Substitutions in a nanobody against an ETS domain-containing protein

The target was an ETS domain-containing protein from Latimeria chalumnae.

Target sequence: SGPIQLWQFLLELLLDRSTQSVISWTGDGWEFKLSDPNEVAKLWGRRKNKPKMNYEKLSRGLRYYYHKNIIHKTGGKRYVYRFVCDVQSLLGKTAEELHAILDVRARDQN

Starting nanobody, numbered sequentially along the chain: QVQLQESGGGLVQAGGSLRLSCAASGSIDDIAFLGWYRQAPGKLRELVAAILFRVLLVYADSVKGRFTISRDNAKNTVYLQMNSLKAEDTAVYYCNARTLEDIDLYQYWGQGTQVTVSS

The two are predicted to dock like this:
């Protein structure tokens, strides 16, 4: 195993009820929103020991994933992304099952 | 690489308790999924309980309130505490781990431990 990757960290936060105010599932499959992108970047910087981490740098990391088919940007919605890798096989749950466990409800993302 | 060794199975009367252990070689902090499946004769293997990314505990509906999954990082061990056992809990219980190397998913299974609940 190697050091934690950004996409794995984001998934970890999305599974943690205590961070739902800063990053959450939208309720549409594996789509998620960074409700507080600066706080997410701060948490990521803390995890990687990079105190100068910010959303601009984090978002460049997310754009790297588009080519690798790990995460894609949801067009027309600010701070909204979607896992396109096989999260279901990793977690052993469908998105709908996970949403039920975490009490996720579909929300207006504007 | 992860190798998994289960222990703690056996014969127990209905209403009794057992604790299963699964010892893992390597660091379980790098494991994205760590949990227990079971398979009764003539049935498909089913998820019983799991710990996802060290933060989310999930359970099959049939075991909620009776089974508790936990882990001890110092011993690289995951536990399944099984209380109020029923005949329908009789099965071979398998430890399962899923790890990532970059985006590649790897699964590991233990050999299984038999749990038999007598009425």
């Amino acid at each position: 195993s190697g050091p934690i990757q950004l996409w794995q960290f984001l998934l970890e936060l999305l599974l943690d009820r205590s961070t739902q105010s800063v990053i959450s599932w939208t309720g549409d499959g594996w789509e998620f929103k960074l409700s507080d992108p600066n706080e997410v970047a701060k948490l990521w910087g803390r995890r990687k020991n990079k105190p100068k981490m910010n959303y601009e740098k984090l978002s460049r990391g997310l754009r790297y994933y588009y080519h690798k088919n790990i995460i894609h940007k949801t067009g027309g919605k600010r701070y909204v992304y979607r896992f396109v890798c096989d999260v279901q096989s990793l977690l052993g749950k469908t998105a709908e099952e996970l949403h039920a466990i975490l009490d996720v409800r579909a929300r207006d993302q504007n | 690489q992860v190798q998994l060794q289960e222990s703690g199975g056996g014969l127990v009367q209905a209403g009794g308790s057992l604790r299963l252990s699964c010892a893992a070689s390597g660091s379980i902090d790098d494991i994205a999924f760590l949990g227990w499946y079971r398979q009764a004769p003539g049935k498909l293997r089913e998820l019983v309980a799991a710990i996802l990314f060290r933060v989310l505990l999930v359970y099959a509906d049939s075991v909620k309130g009776r089974f508790t999954i936990s882990r001890d990082n110092a011993k690289n061990t995951v536990y399944l505490q099984m209380n109020s056992l029923k005949a329908e809990d009789t099965a071979v219980y398998y430890c399962n781990a899923r790890t990532l190397e970059d985006i590649d998913l790897y699964q590991y299974w233990g050999q299984g431990t038999q749990v038999t609940v007598s009425s």

All structures and binding outcomes here were computed, and none was checked by experiment.

1. Ala32Gly, in CDR1, produced a large predicted gain over the starting design and became the template. The alanine methyl had rested against target Leu90, whereas glycine only grazed Leu90 and Leu91. Elsewhere, binder Asp30, Val55 and Arg98 picked up target Gly2, Glu12 and Leu90, respectively, while binder Leu100, Ile103 and Leu105 let go of target Gln8, Ile70 and Leu90. Removing the methyl may have allowed the loops to settle differently around the target leucines.

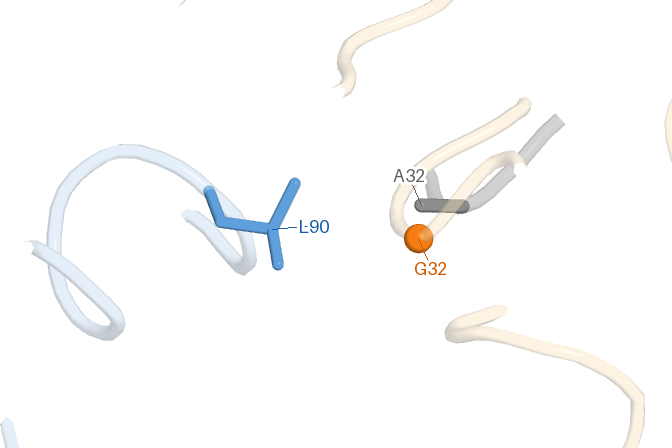
Ala32Gly beside target Leu90, with the old side chain in gray, the new residue in orange and the target in blue. These views use one predicted model apiece and draw its polar contacts as dashes; the description keeps to bonds found in a majority of the models.

2. Phe53Gln + Ile103Leu improved predicted binding, and both were carried forward. In CDR2, phenylalanine had spanned target Gln8, Leu11, Glu12, Leu15, Leu90 and Leu91; glutamine packed against just Leu11 and Glu12, a partly polar spot that may suit an amide. In CDR3, Ile103 had only skimmed target Lys68 and Asn69, whereas leucine lay against Asn69 and Cys85. Either substitution could have supplied the gain.

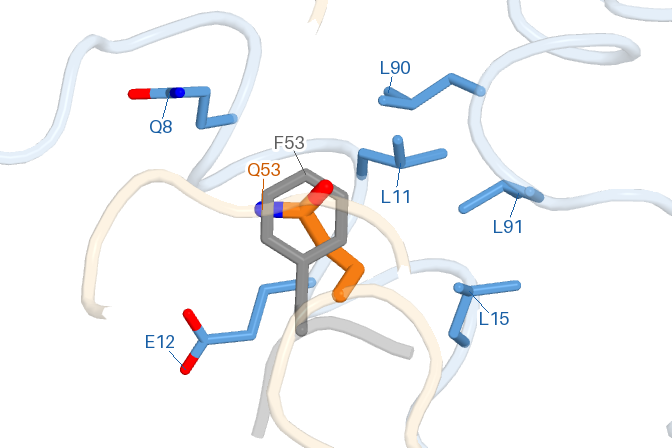
Phe53Gln with target Gln8, Leu11, Glu12, Leu15, Leu90 and Leu91.

3. Leu100Ile left predicted binding essentially unchanged, and the template kept its leucine. This CDR3 residue had packed against target Trp7, Cys85, Asp86 and Leu90, and isoleucine retained all but Cys85. Binder Ser27 also gained a backbone hydrogen bond to target Ser1, and binder Asp30 met target Gly2. The largely hydrophobic patch apparently accepted a differently branched side chain of equal size.

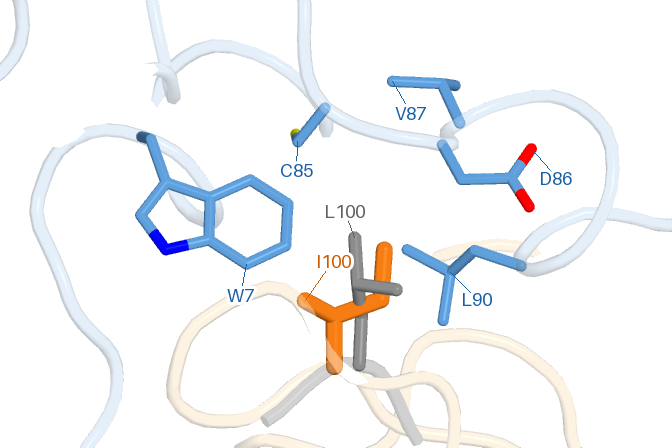
Leu100Ile among target Trp7, Cys85, Asp86, Val87 and Leu90.

4. Asp30Gly + Thr99Ala made no appreciable difference to predicted binding and was not kept. Before and after, binder position 30 only brushed target Gln8, and position 99 target Leu90, so neither side chain seemed to contribute much. A new contact between binder Gln53 and target Leu15 brought no net benefit.

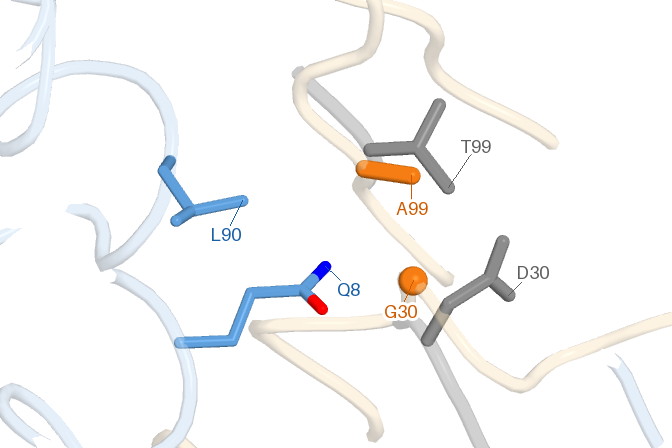
Asp30Gly + Thr99Ala near target Gln8 and Leu90.

5. Ile31Phe was predicted to bind far more weakly than the template and was dropped. Ile31, in CDR1, had made no consistent contact with the target, and the variant could not be placed reliably. No lost contact of this side chain explained the result, though an indirect effect on the loop in this sequence background was possible.

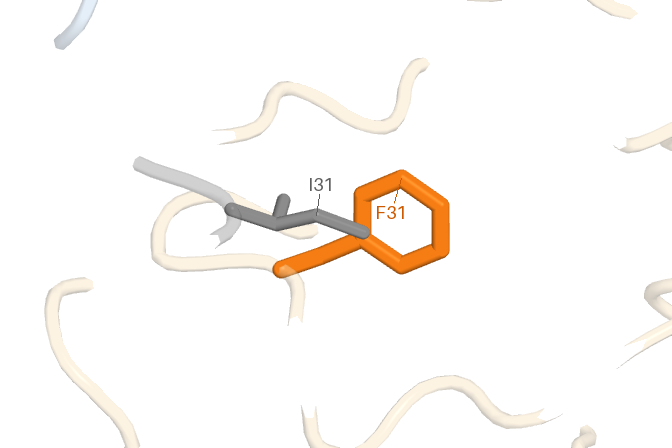
Ile31Phe, with no target residue near enough to be drawn.

6. Gly32Trp + Arg54His + Leu100His caused a large predicted loss, leaving the template as it was. Gly32 had sat close to target Leu90 and Leu91, and binder Leu100 had covered the patch around target Trp7. Binder Arg54 had formed a salt bridge with target Glu12, despite the like charge of target Arg47 nearby. With no dependable model of the new complex, crowding by tryptophan, loss of the bridge and poorer hydrophobic packing all remained plausible.

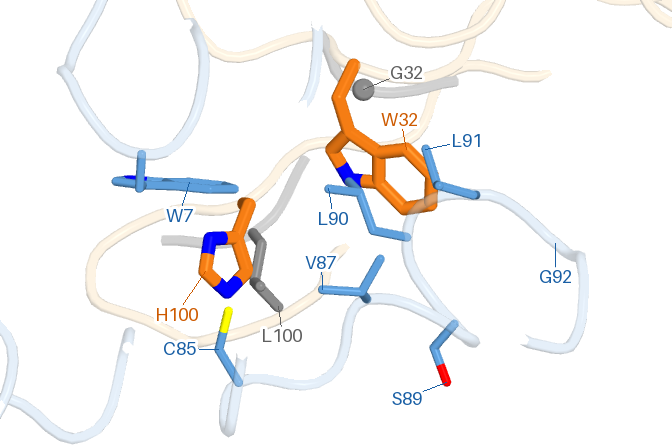
Gly32Trp + Leu100His laid onto the template's pose, with target Trp7, Cys85, Leu90 and Leu91.

7. With Phe33Leu, predicted binding was much weaker, so phenylalanine stayed. Its ring had packed from CDR1 against target Leu91, and the variant had no well-defined bound position. Since leucine is also hydrophobic, this single substitution suggested that the ring's size or flat shape mattered, either for reaching the target or for supporting the neighbouring loops.

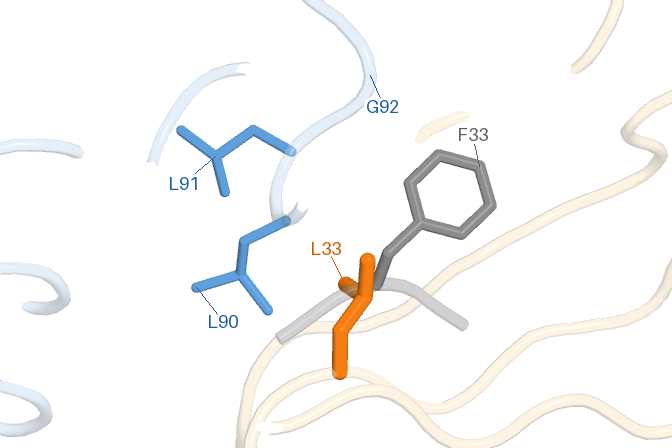
Phe33Leu beside target Leu90, Leu91 and Gly92.

8. Gly32Phe + Val55His + Leu103Met sharply reduced predicted binding and was discarded. In the template, Val55 had rested on target Glu12 and Leu15, and binder Leu103 on target Asn69 and Cys85; the new contacts could not be assigned with confidence. As in trial 6, a ring at position 32 may have crowded target Leu90 and Leu91, but neither trial isolated that effect.

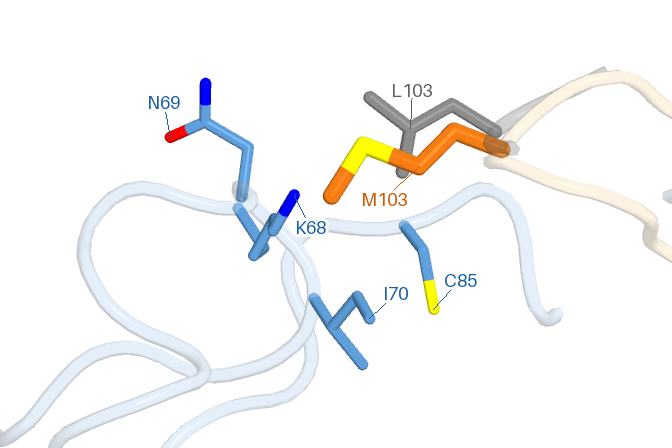
Leu103Met laid onto the template's pose, with target Lys68, Asn69, Ile70 and Cys85.

9. Thr99Ala + Asp104Val was predicted to bind about as well as the template, which was retained. Binder position 99 still made only glancing contact with target Leu90, and neither aspartate nor valine at 104 engaged the target steadily. Both CDR3 side chains appeared peripheral to the interface.

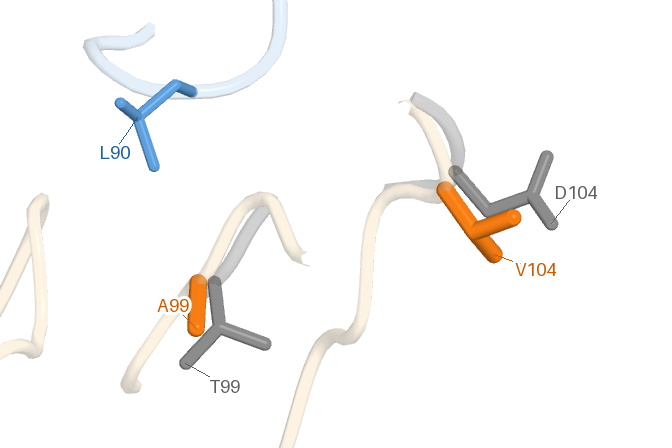
Thr99Ala + Asp104Val with target Leu90.

10. Asp30Gly + Ile31Phe + Asp104Val was predicted to bind more tightly and became the template. The contacts did not show why: binder position 30 still just grazed target Gln8, and positions 31 and 104 had no persistent partner. Yet Ile31Phe alone had been very damaging, and the other two had appeared in neutral pairs. Perhaps an adjacent glycine gave CDR1 the freedom to accommodate the ring, although a role for Val104 could not be excluded.

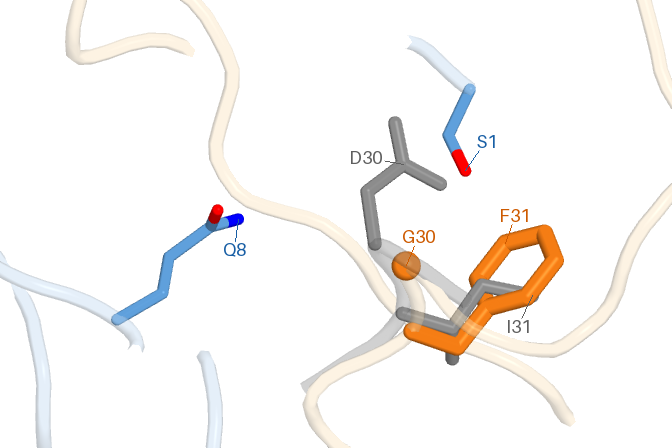
Asp30Gly + Ile31Phe with target Ser1 and Gln8.

11. After Leu105Val, predicted binding was about the same, and the substitution was not adopted. Leucine at this CDR3 position had packed against target Ser89, and valine reached Asp86 and Leu90 as well. Meanwhile binder Leu103 lost target Cys85, so the changes may have offset each other.

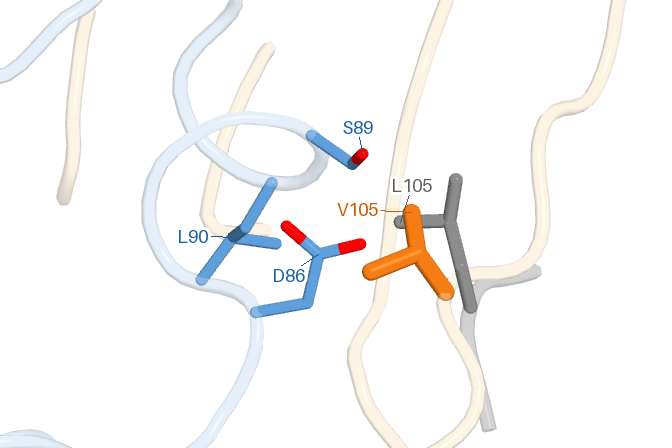
Leu105Val beside target Asp86, Ser89 and Leu90.

12. Leu105Ile gave neither a clear predicted gain nor a loss, and the template stood. Isoleucine kept the contact with target Ser89 and added Leu90, while binder Leu100 slipped away from target Asp86. Position 105 thus seemed to accept any of the branched aliphatic side chains.

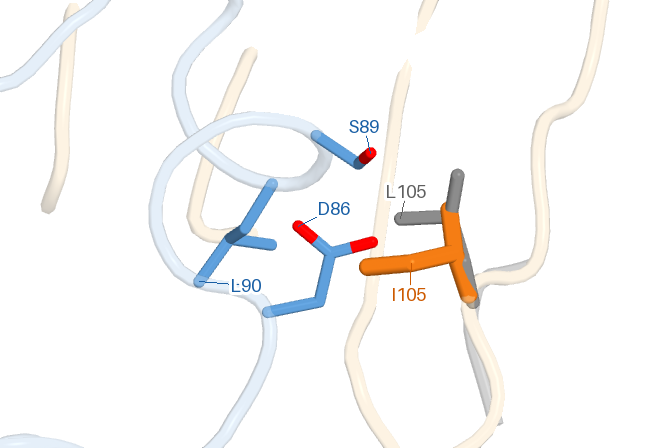
Leu105Ile beside target Asp86, Ser89 and Leu90.

13. Arg98Gly + Leu103Phe was predicted to bind much worse and was set aside. Arg98, in CDR3, had hydrogen-bonded to the backbone of target Ser89 and leaned on Leu90, side-chain interactions that glycine cannot supply. Phenylalanine also put more bulk where leucine had met target Asn69 and Cys85. No trustworthy complex emerged, and the two effects could not be separated.

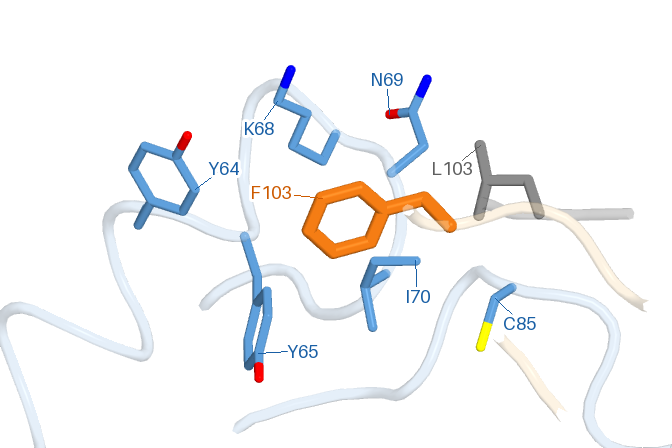
Leu103Phe with target Tyr64, Tyr65, Lys68, Asn69, Ile70 and Cys85.

14. Leu100Val reduced predicted binding, so leucine was retained. Valine still touched target Trp7 and Leu90 but no longer Cys85 or Asp86, and binder Leu103 shifted from target Asn69 and Cys85 to Ile70. Given that isoleucine had been tolerated on the earlier template, valine was probably a carbon too small to fill this patch and hold CDR3 in place.

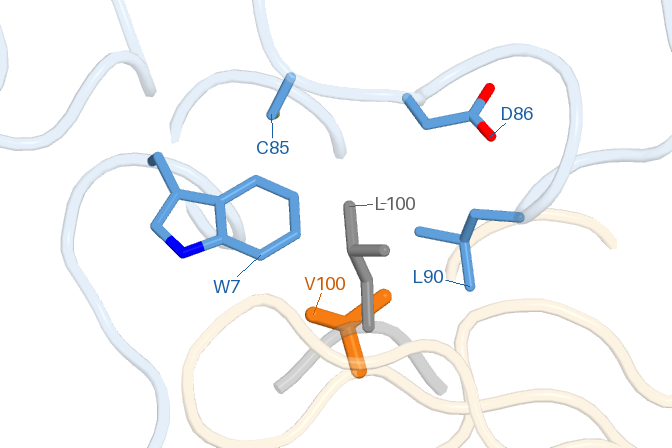
Leu100Val among target Trp7, Cys85, Asp86 and Leu90.

15. Arg54Tyr + Leu105Asn brought a large predicted loss and was not carried forward. Tyrosine removed the positive charge that had paired with target Glu12, and asparagine put a polar amide where leucine had packed against target Ser89. Either could have been responsible, and the modelled arrangement was too uncertain to interpret.

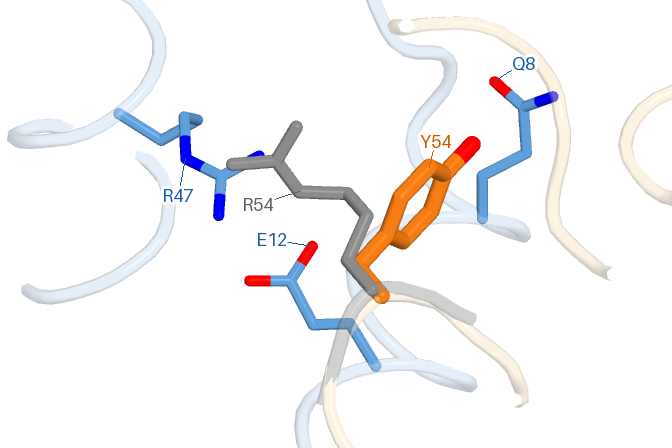
Arg54Tyr laid onto the template's pose, with target Gln8, Glu12 and Arg47.

16. Leu105Ala made predicted binding far weaker, and the template was kept. Alanine lost target Ser89 and found no other steady partner. The hydrogen bonds from binder Arg98 and Gln53 to the backbones of target Ser89 and Gln8 also disappeared, as did the contact of binder Val55 with target Asp16. Since valine and isoleucine had both served, aliphatic bulk here probably braced the wider interface.

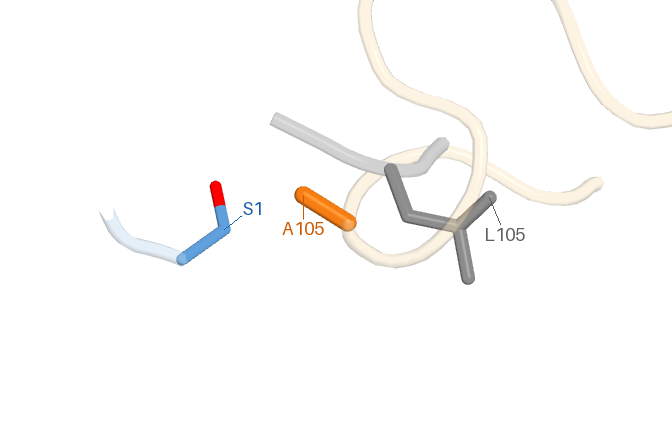
Leu105Ala, with the old binder laid onto the new pose and target Ser1 drawn.

17. For Arg54His + Leu56Trp + Glu101Thr, predicted binding was greatly reduced, and none was adopted. Leu56, in CDR2, had nestled against target Leu15, Ile101 and Leu102, whereas binder Glu101 had scarcely reached target Ser1. The variant had no reliable binding geometry. Tryptophan may have overfilled the hydrophobic site, and a mostly neutral histidine would be a poor salt-bridge partner for target Glu12.

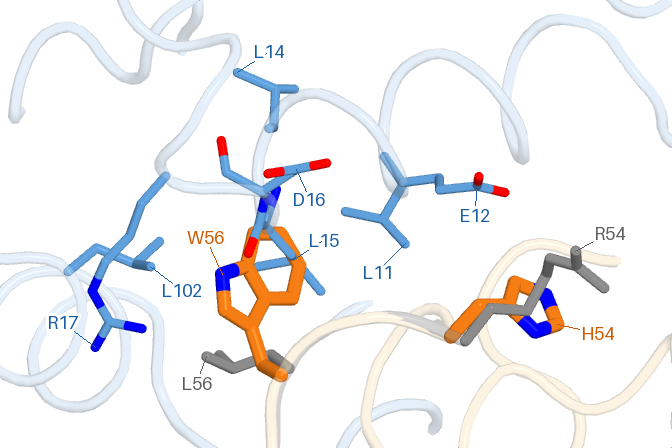
Arg54His + Leu56Trp laid onto the template's pose, with target Leu11, Glu12, Leu15 and Leu102.

18. Arg54Tyr + Leu103Tyr was predicted to bind far more weakly and did not replace the template. Tyr54 only brushed target Glu12, where arginine had made a salt bridge, and Tyr103 merely skimmed target Asn69, where leucine had packed against Asn69 and Cys85. Binder Arg98 also lost target Leu90, binder Leu100 lost target Asp86, and binder Val55 lost target Asp16. Both loops appeared to loosen, though neither substitution could be blamed alone.

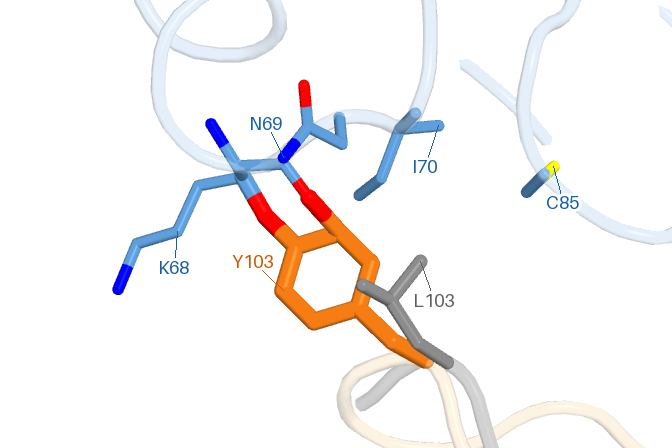
Leu103Tyr with target Lys68, Asn69, Ile70 and Cys85.

The best design was the template from trial 10, carrying Asp30Gly + Ile31Phe + Ala32Gly + Phe53Gln + Ile103Leu + Asp104Val. It was predicted to bind much more tightly than the starting nanobody, with a confidently modelled interface.

Final sequence: QVQLQESGGGLVQAGGSLRLSCAASGSIDGFGFLGWYRQAPGKLRELVAAILQRVLLVYADSVKGRFTISRDNAKNTVYLQMNSLKAEDTAVYYCNARTLEDLVLYQYWGQGTQVTVSS

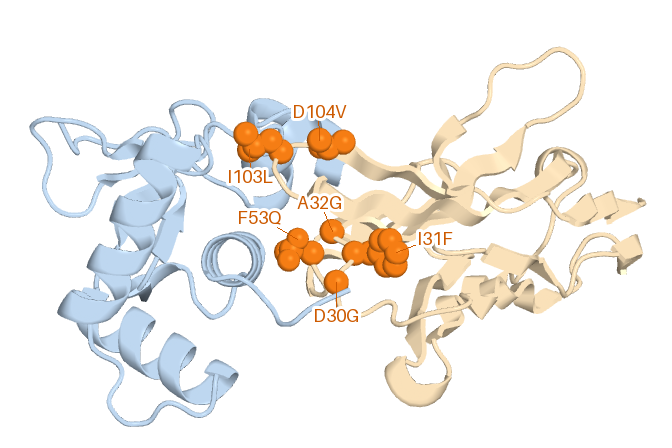
The whole final complex, with the target in pale blue, the binder in pale orange and side chains that differ from the start as orange spheres.

The predictions favored a binder that fitted closely around target Ser89, Leu90 and Leu91. On the nanobody, that meant glycine at 32, the clearest single gain, with Phe33 and Leu52 against target Leu91 and Arg98 hydrogen-bonded to the target backbone at Ser89. CDR3 did best with medium-sized aliphatic side chains: leucine or isoleucine at 100 against target Trp7, and leucine, isoleucine or valine at 105. Binder Leu103 lay against target Asn69 and Cys85, although its contribution was never isolated.

In CDR2, the favored design combined polar and hydrophobic contacts. Gln53 hydrogen-bonded to the backbone of target Gln8, binder Arg54 paired with target Glu12, and binder Val55 and Leu56 covered target Leu15. These preferences were less certain, because those positions changed only in combinations.

The predictions argued against shrinking binder Phe33 to leucine, Leu100 to valine or Leu105 to alanine, and favored Phe31 only in the company of Gly30 and Val104. Every combination that removed Arg54 or Arg98, or put an aromatic ring at binder position 32, 56 or 103, gave a large predicted loss.